User: The target, a DUF2383 domain-containing protein from Flavobacteriaceae, has the sequence METFSEEAEIKLNELIEKAIDAEKGFIKASIHVDNPKLKTFFNEKVIERNGYITELRDLLLTQGLDLEDDDDGRLSGILNRVWIDTKALFSLDSDESILEQVREGEKEAIKDYDEILNNHELNPDLRAMLLKQRDAIQASSNKIDYLEHID

The starting design, a 70-residue minibinder, is SDELIEKVLEKAKSMDIDEKEYEEFKEKIEKLIKEGNYDVMDLIEVIQKYVDLKSAIELVSFILEEAENN

Predicted starting complex, target first:
Amino acid sequence: METFSEEAEIKLNELIEKAIDAEKGFIKASIHVDNPKLKTFFNEKVIERNGYITELRDLLLTQGLDLEDDDDGRLSGILNRVWIDTKALFSLDSDESILEQVREGEKEAIKDYDEILNNHELNPDLRAMLLKQRDAIQASSNKIDYLEHID
Amino acid sequence: SDELIEKVLEKAKSMDIDEKEYEEFKEKIEKLIKEGNYDVMDLIEVIQKYVDLKSAIELVSFILEEAENN
Repeated sequence: METFSEEAEIKLNELIEKAIDAEKGFIKASIHVDNPKLKTFFNEKVIERNGYITELRDLLLTQGLDLEDDDDGRLSGILNRVWIDTKALFSLDSDESILEQVREGEKEAIKDYDEILNNHELNPDLRAMLLKQRDAIQASSNKIDYLEHID
Repeated sequence: SDELIEKVLEKAKSMDIDEKEYEEFKEKIEKLIKEGNYDVMDLIEVIQKYVDLKSAIELVSFILEEAENN
């Protein structure tokens, strides 16, 4: 029987929600940074995070897990939004402060992946997917530190 | 404004929108811009339905820059 504990299912759904939040964060970061190298880098991260969300949802559905209600609605394409912060975004963080926010988000994402990988038994397909995604996030985080050394 | 809408639609011509969906896309963009009550994620959510995510980010960046200039 290829099932997950109830706790693992909760953590996996939580991971998807956090990946959606990270994708939103990368979109905002990409739009607001001035440095074109950072814009390009963050655009790549948006695409990658979108792919992780899709991969996770597809695999979990084929394994019979319930996906929790998605308050973003991106995959369904239908969402009624009341959240407005466009003018606040135009009053703008610096590239350095945006990068620091991204750095912290990446650290939290890695911790979330590691918690699941280290504390739950997973079938081989899911484990391989989480390891691949986790390693890619780590590589991304290392590249950020290397490309822009903040003194 | 009508000027912003024209610039946005001109920019969108290069983005490979399915011709069957173009009029729906145009209507939704016009509605959002005329209402003037949109943020980054509102724009992404609408535009992403019609173009790939990379193009959606590019178009949203363009909209926000042009709106600031107008």

Where do the two meet?

Advisor: On a helical face of the target. From the binder's third helix, V40 rests against target I31, M41 against K24, I27 and K28, and I44 against I27. From its fourth, L53 meets target V46, I47 and N50, I57 meets V46, and V60 meets I31. Every structure and binding outcome here is computed, not measured.

User: Each round edits the baseline, the best design so far. Should V60W with S61V be considered a predicted gain-of-binding variant?

Advisor: No, it is predicted to lose binding. In the baseline, binder V60 sits against target I31, which S61 only grazes. The variant cannot be docked with confidence, so its contacts are unknown. Tryptophan may be too bulky here, but the two edits can't be separated.

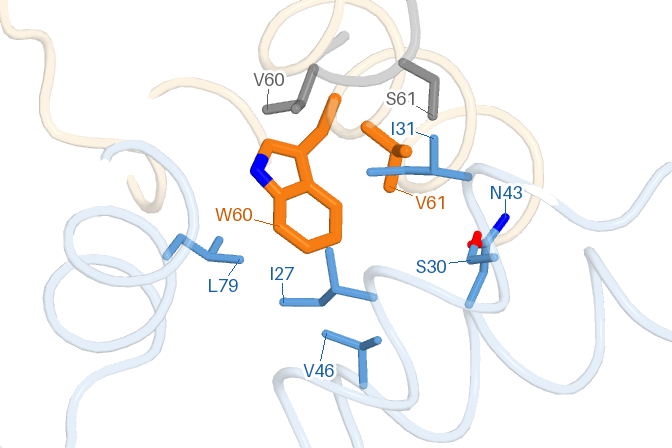
V60W and S61V near target I27, S30 and I31, with old side chains gray, new ones orange and target residues blue. These views use one predicted model apiece and draw its polar contacts as dashes; the text follows the consensus of the predictions, so the two can differ.

User: Is I44K with L53E a neutral change for predicted binding?

Advisor: No, it's predicted to be detrimental, and no reliable binding mode emerges. Both edits put charges where hydrophobic side chains covered target I27, V46 and I47. Burying a charge without a partner is costly, which may explain the loss.

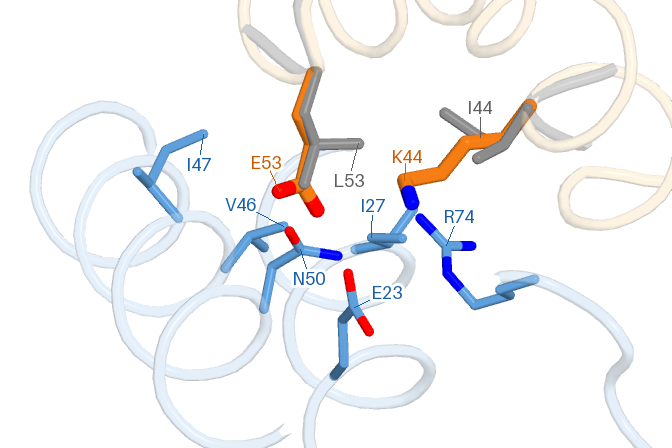
I44K and L53E laid onto the baseline's pose, near target I27, V46, I47 and N50.

User: Is the D18K, Q48R variant predicted to bind worse?

Advisor: No, about equally, so the baseline stays. Binder position 18, in a loop, has no lasting contact either way. Q48 brushes target N50 and R74, whereas R48 forms a salt bridge with target E23. Exposed salt bridges compete with water, so this one may add little.

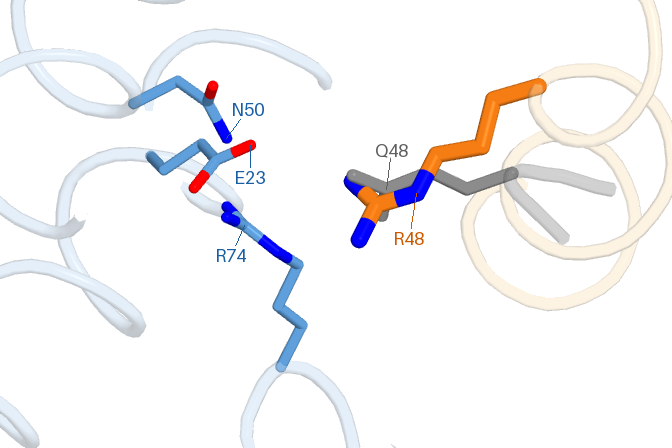
Q48R with target E23, N50 and R74.

User: What is the impact of L53I on predicted binding strength?

Advisor: It decreases. Binder L53 lies against target V46, I47 and N50, but with isoleucine the complex becomes uncertain. Isoleucine is similarly hydrophobic but branches closer to the backbone, so its shape may not suit this design's fit.

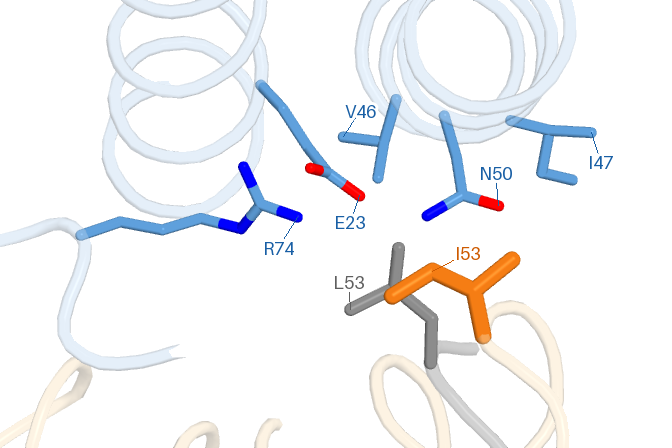
L53I with target V46, I47 and N50.

User: Would you expect E45R with E68M to loosen the binder's hold?

Advisor: Yes, the predicted hold loosens, and the binder's placement is unreliable. Binder E45, in the third helix, only skims target I78, and E68, in the fourth, makes no consistent contact. Those contacts don't explain the loss.

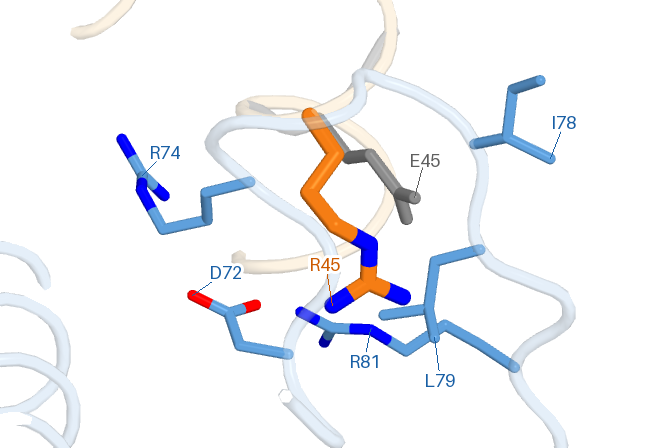
E45R laid onto the baseline's pose, near target D72, R74, I78 and R81.

User: How does predicted affinity change with D42E and K54L?

Advisor: Predicted affinity rises, and this becomes the baseline. Binder K54 hardly reaches target I47, while L54 settles against both I47 and N43. L53 meanwhile leaves target N50, and position 42 has no stable contact before or after. Covering I47 with a nonpolar side chain is the likelier cause, though K54L isn't tried alone.

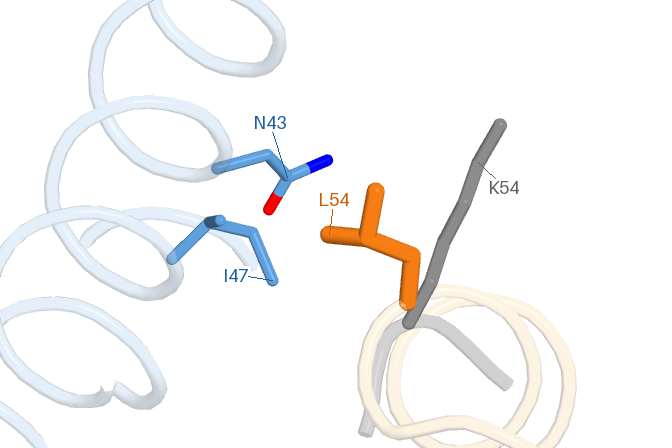
K54L with target N43 and I47.

User: Should V40S with E45D count as a predicted gain of binding?

Advisor: Yes, it gains predicted binding, and both edits carry forward. Binder S40 keeps valine's contact with target I31 and also reaches H32, forming a hydrogen bond that valine's side chain cannot make. E45 sat near the like charge of target D72, and the shorter D45 no longer does. Binder I44 also gains target I31, and L53 gains I27. The hydrogen bond, the eased repulsion or both could be responsible.

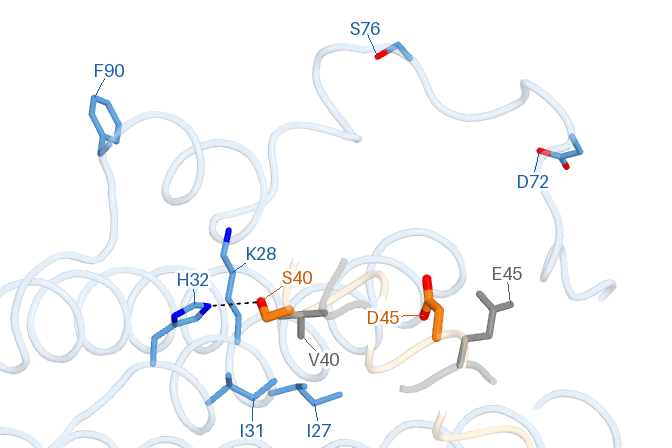
V40S and E45D with target I31, H32 and D72.

User: Is S40V with E42D neutral as far as predicted binding goes?

Advisor: No, it's detrimental in the prediction. Binder V40 touches only target I31, losing H32 and the hydrogen bond. I44 loses target I31, and L53 slips from I27 back to N50. Position 42 still has no regular partner. This suggests serine helps seat both helices, although a second edit again accompanies it.

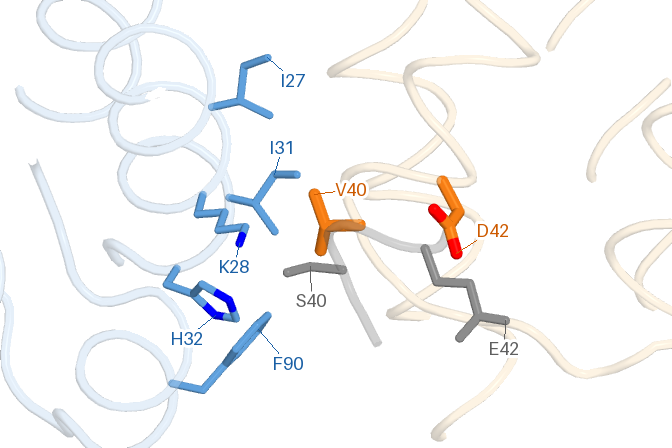
S40V and E42D, with target I27, K28, I31 and H32.

User: Is the L53K, V60I variant expected to bind worse?

Advisor: Yes, much worse by prediction. Binder K53 keeps target V46 but trades I27 for a salt bridge with E23, while I60 still meets I31. The binder moves: I44 gains target K24 and K28, and D45 pairs with K24, but S40 loses its packing against I31 and H32, and M41 loses I27. The new charge pairs apparently don't make up for the lost packing.

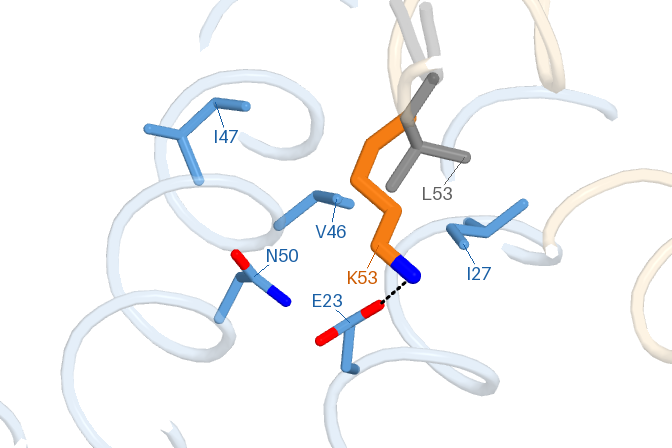
L53K with target E23, I27 and V46.

User: What does V60A do to predicted binding strength?

Advisor: It lowers it. Binder V60 leans on target I31, and alanine, two carbons smaller, scarcely reaches it. As this edit comes alone, it suggests that position 60 needs enough nonpolar bulk to span the gap.

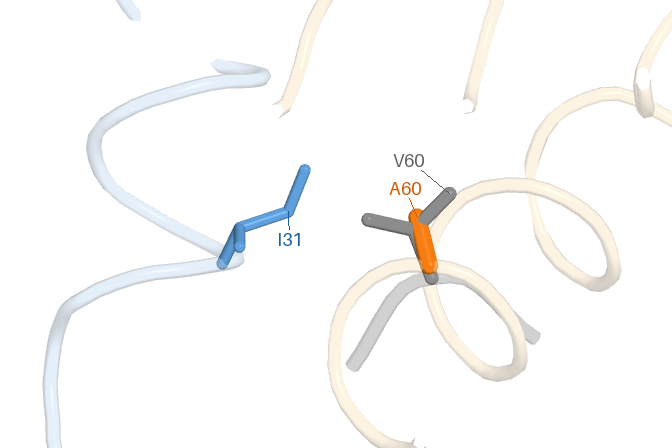
V60A with target I31.

User: Would you expect L53I, made on the current baseline, to loosen the hold?

Advisor: No, it tightens the predicted hold, and I53 joins the baseline. It contacts target I27 and V46 just as leucine did, and binder I57 even loses V46, so the contacts alone don't explain the gain. The same edit hurt earlier, when L53 met target V46, I47 and N50. The intervening edits have changed its surroundings, and isoleucine's shape may suit the spot between I27 and V46.

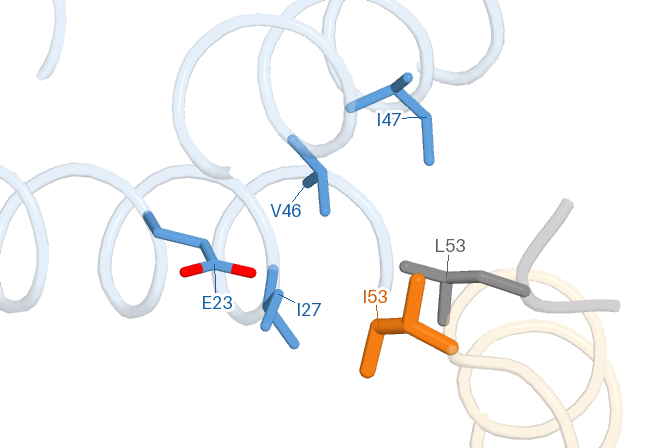
L53I with target I27, V46 and I47.

User: Describe the change in predicted affinity from M41Q with K49Y.

Advisor: Predicted affinity falls sharply. Binder M41 lies across target K24, I27 and K28, where it can cover both the isoleucine and the lysines' carbon stems. Polar Q41 loses I27 and only grazes K24, K28 and I84, and the binder sits differently. Position 49 holds no contact as either residue, so losing methionine is the likelier cause.

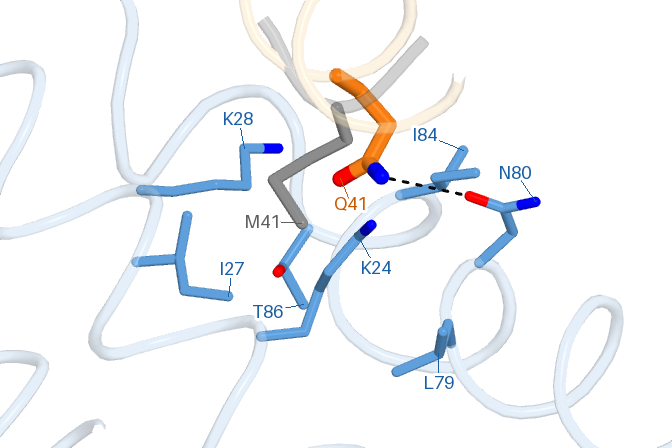
M41Q with target K24, I27, K28 and I84.

User: Should Q48E with L54M be considered a predicted gain-of-binding variant?

Advisor: No, it loses predicted binding. Binder Q48 brushes target R74, but E48 makes no lasting contact despite its complementary charge. M54 keeps target N43 and I47 and adds V46. Methionine's flexibility may cost more than that contact returns, but either edit could be responsible.

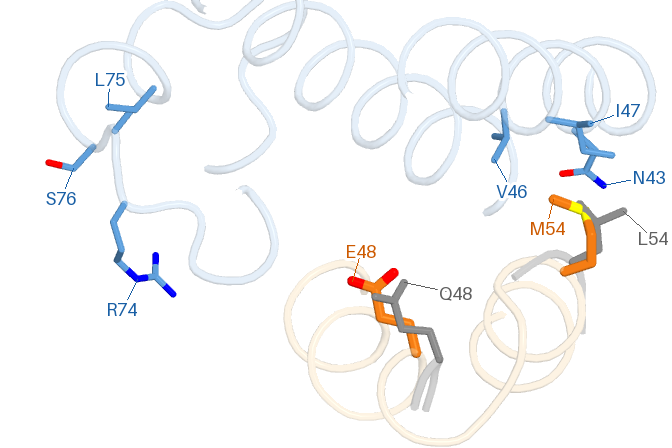
Q48E and L54M with target N43, V46, I47 and R74.

User: Is M41V neutral for predicted binding?

Advisor: No, it's predicted to be strongly detrimental. Binder V41 loses target I27 and only skims K24 and K28, and neighboring S40 loses its packing against H32. Valine is nonpolar but short, while glutamine is longer but polar. Together they suggest that position 41 needs both reach and hydrophobicity.

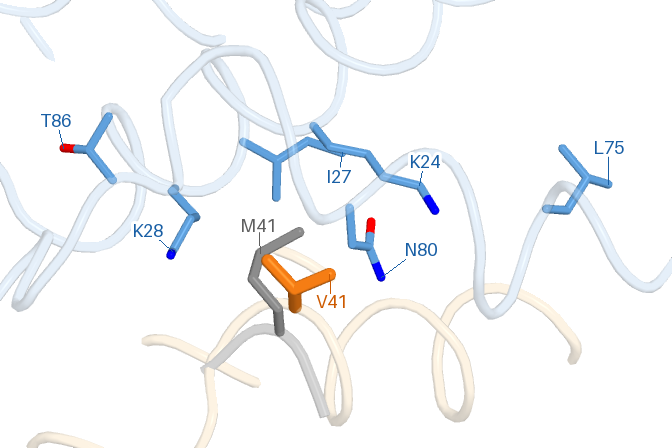
M41V with target K24, I27 and K28.

User: Is the Y38F, D45T variant predicted to bind worse?

Advisor: Yes, worse. Neither binder position, 38 in a loop or 45 in the third helix, has a persistent target contact before or after. The contacts offer no explanation, though an effect on the binder's own shape is possible.

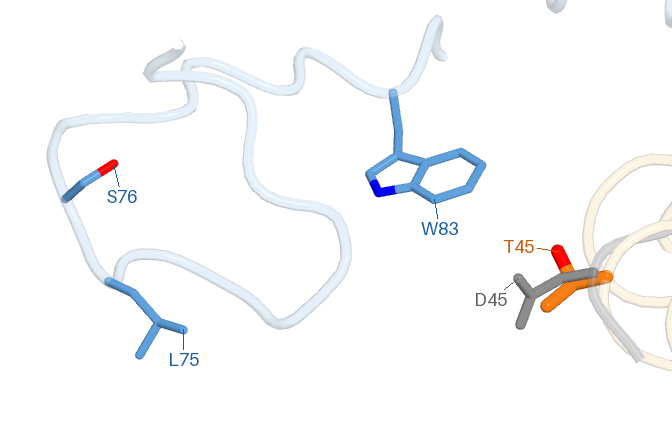
D45T with target L75, S76 and W83.

User: What is the impact of K49R with I57M on predicted binding strength?

Advisor: It decreases. Binder position 49 has no consistent partner as either residue. I57 rests against target I27, and M57 keeps that while adding N43 and V46. Touching more residues need not mean fitting better: the more rigid isoleucine may suit this spot, though the edit isn't isolated.

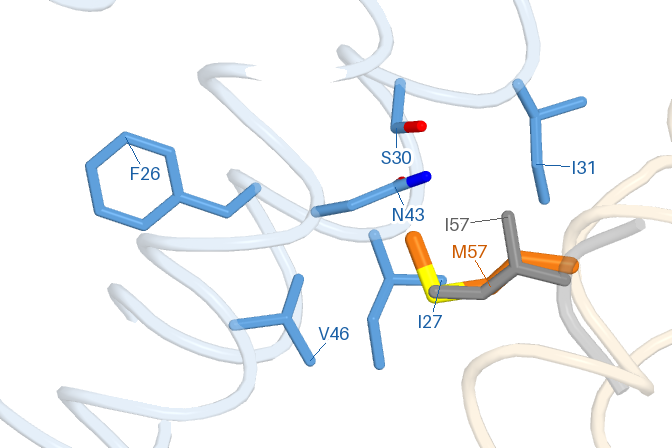
I57M with target I27, N43 and V46.

User: Which design comes out best overall?

Advisor: The one carrying V40S, D42E, E45D, L53I and K54L. It is predicted to bind far better than the start, with a confidently modelled interface. Its sequence is SDELIEKVLEKAKSMDIDEKEYEEFKEKIEKLIKEGNYDSMELIDVIQKYVDILSAIELVSFILEEAENN

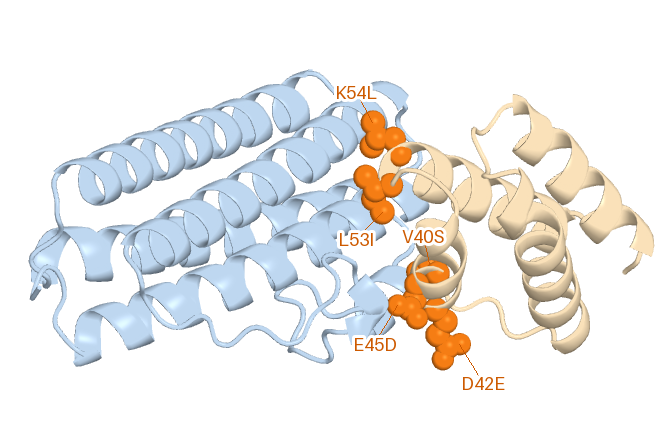
The final complex, with the target pale blue, the binder pale orange and side chains that differ from the start as orange spheres.

User: What does this target want from a binder?

Advisor: The predictions favor nonpolar cover for target I27, I31, V46 and I47, with a hydrogen bond at the edge. In the binder's third helix, that means a small polar S40 bonding to target H32, a long hydrophobic M41 across K24, I27 and K28, and I44 against I27 and I31. In the fourth, they favor compact aliphatic side chains: I53 against target I27 and V46, L54 against N43 and I47, I57 against I27, and V60 against I31. The preference for isoleucine over leucine at 53 depends on the surrounding design.

They disfavor shortening binder M41 or making it polar, and shrinking V60. Variants with charges at 44 or 53, tryptophan at 60, or methionine at 54 or 57 also fare worse, though each comes from a paired edit. New salt bridges to target E23 bring no predicted gain in the variants that form them, so the models favor preserving the close hydrophobic fit over adding charge pairs.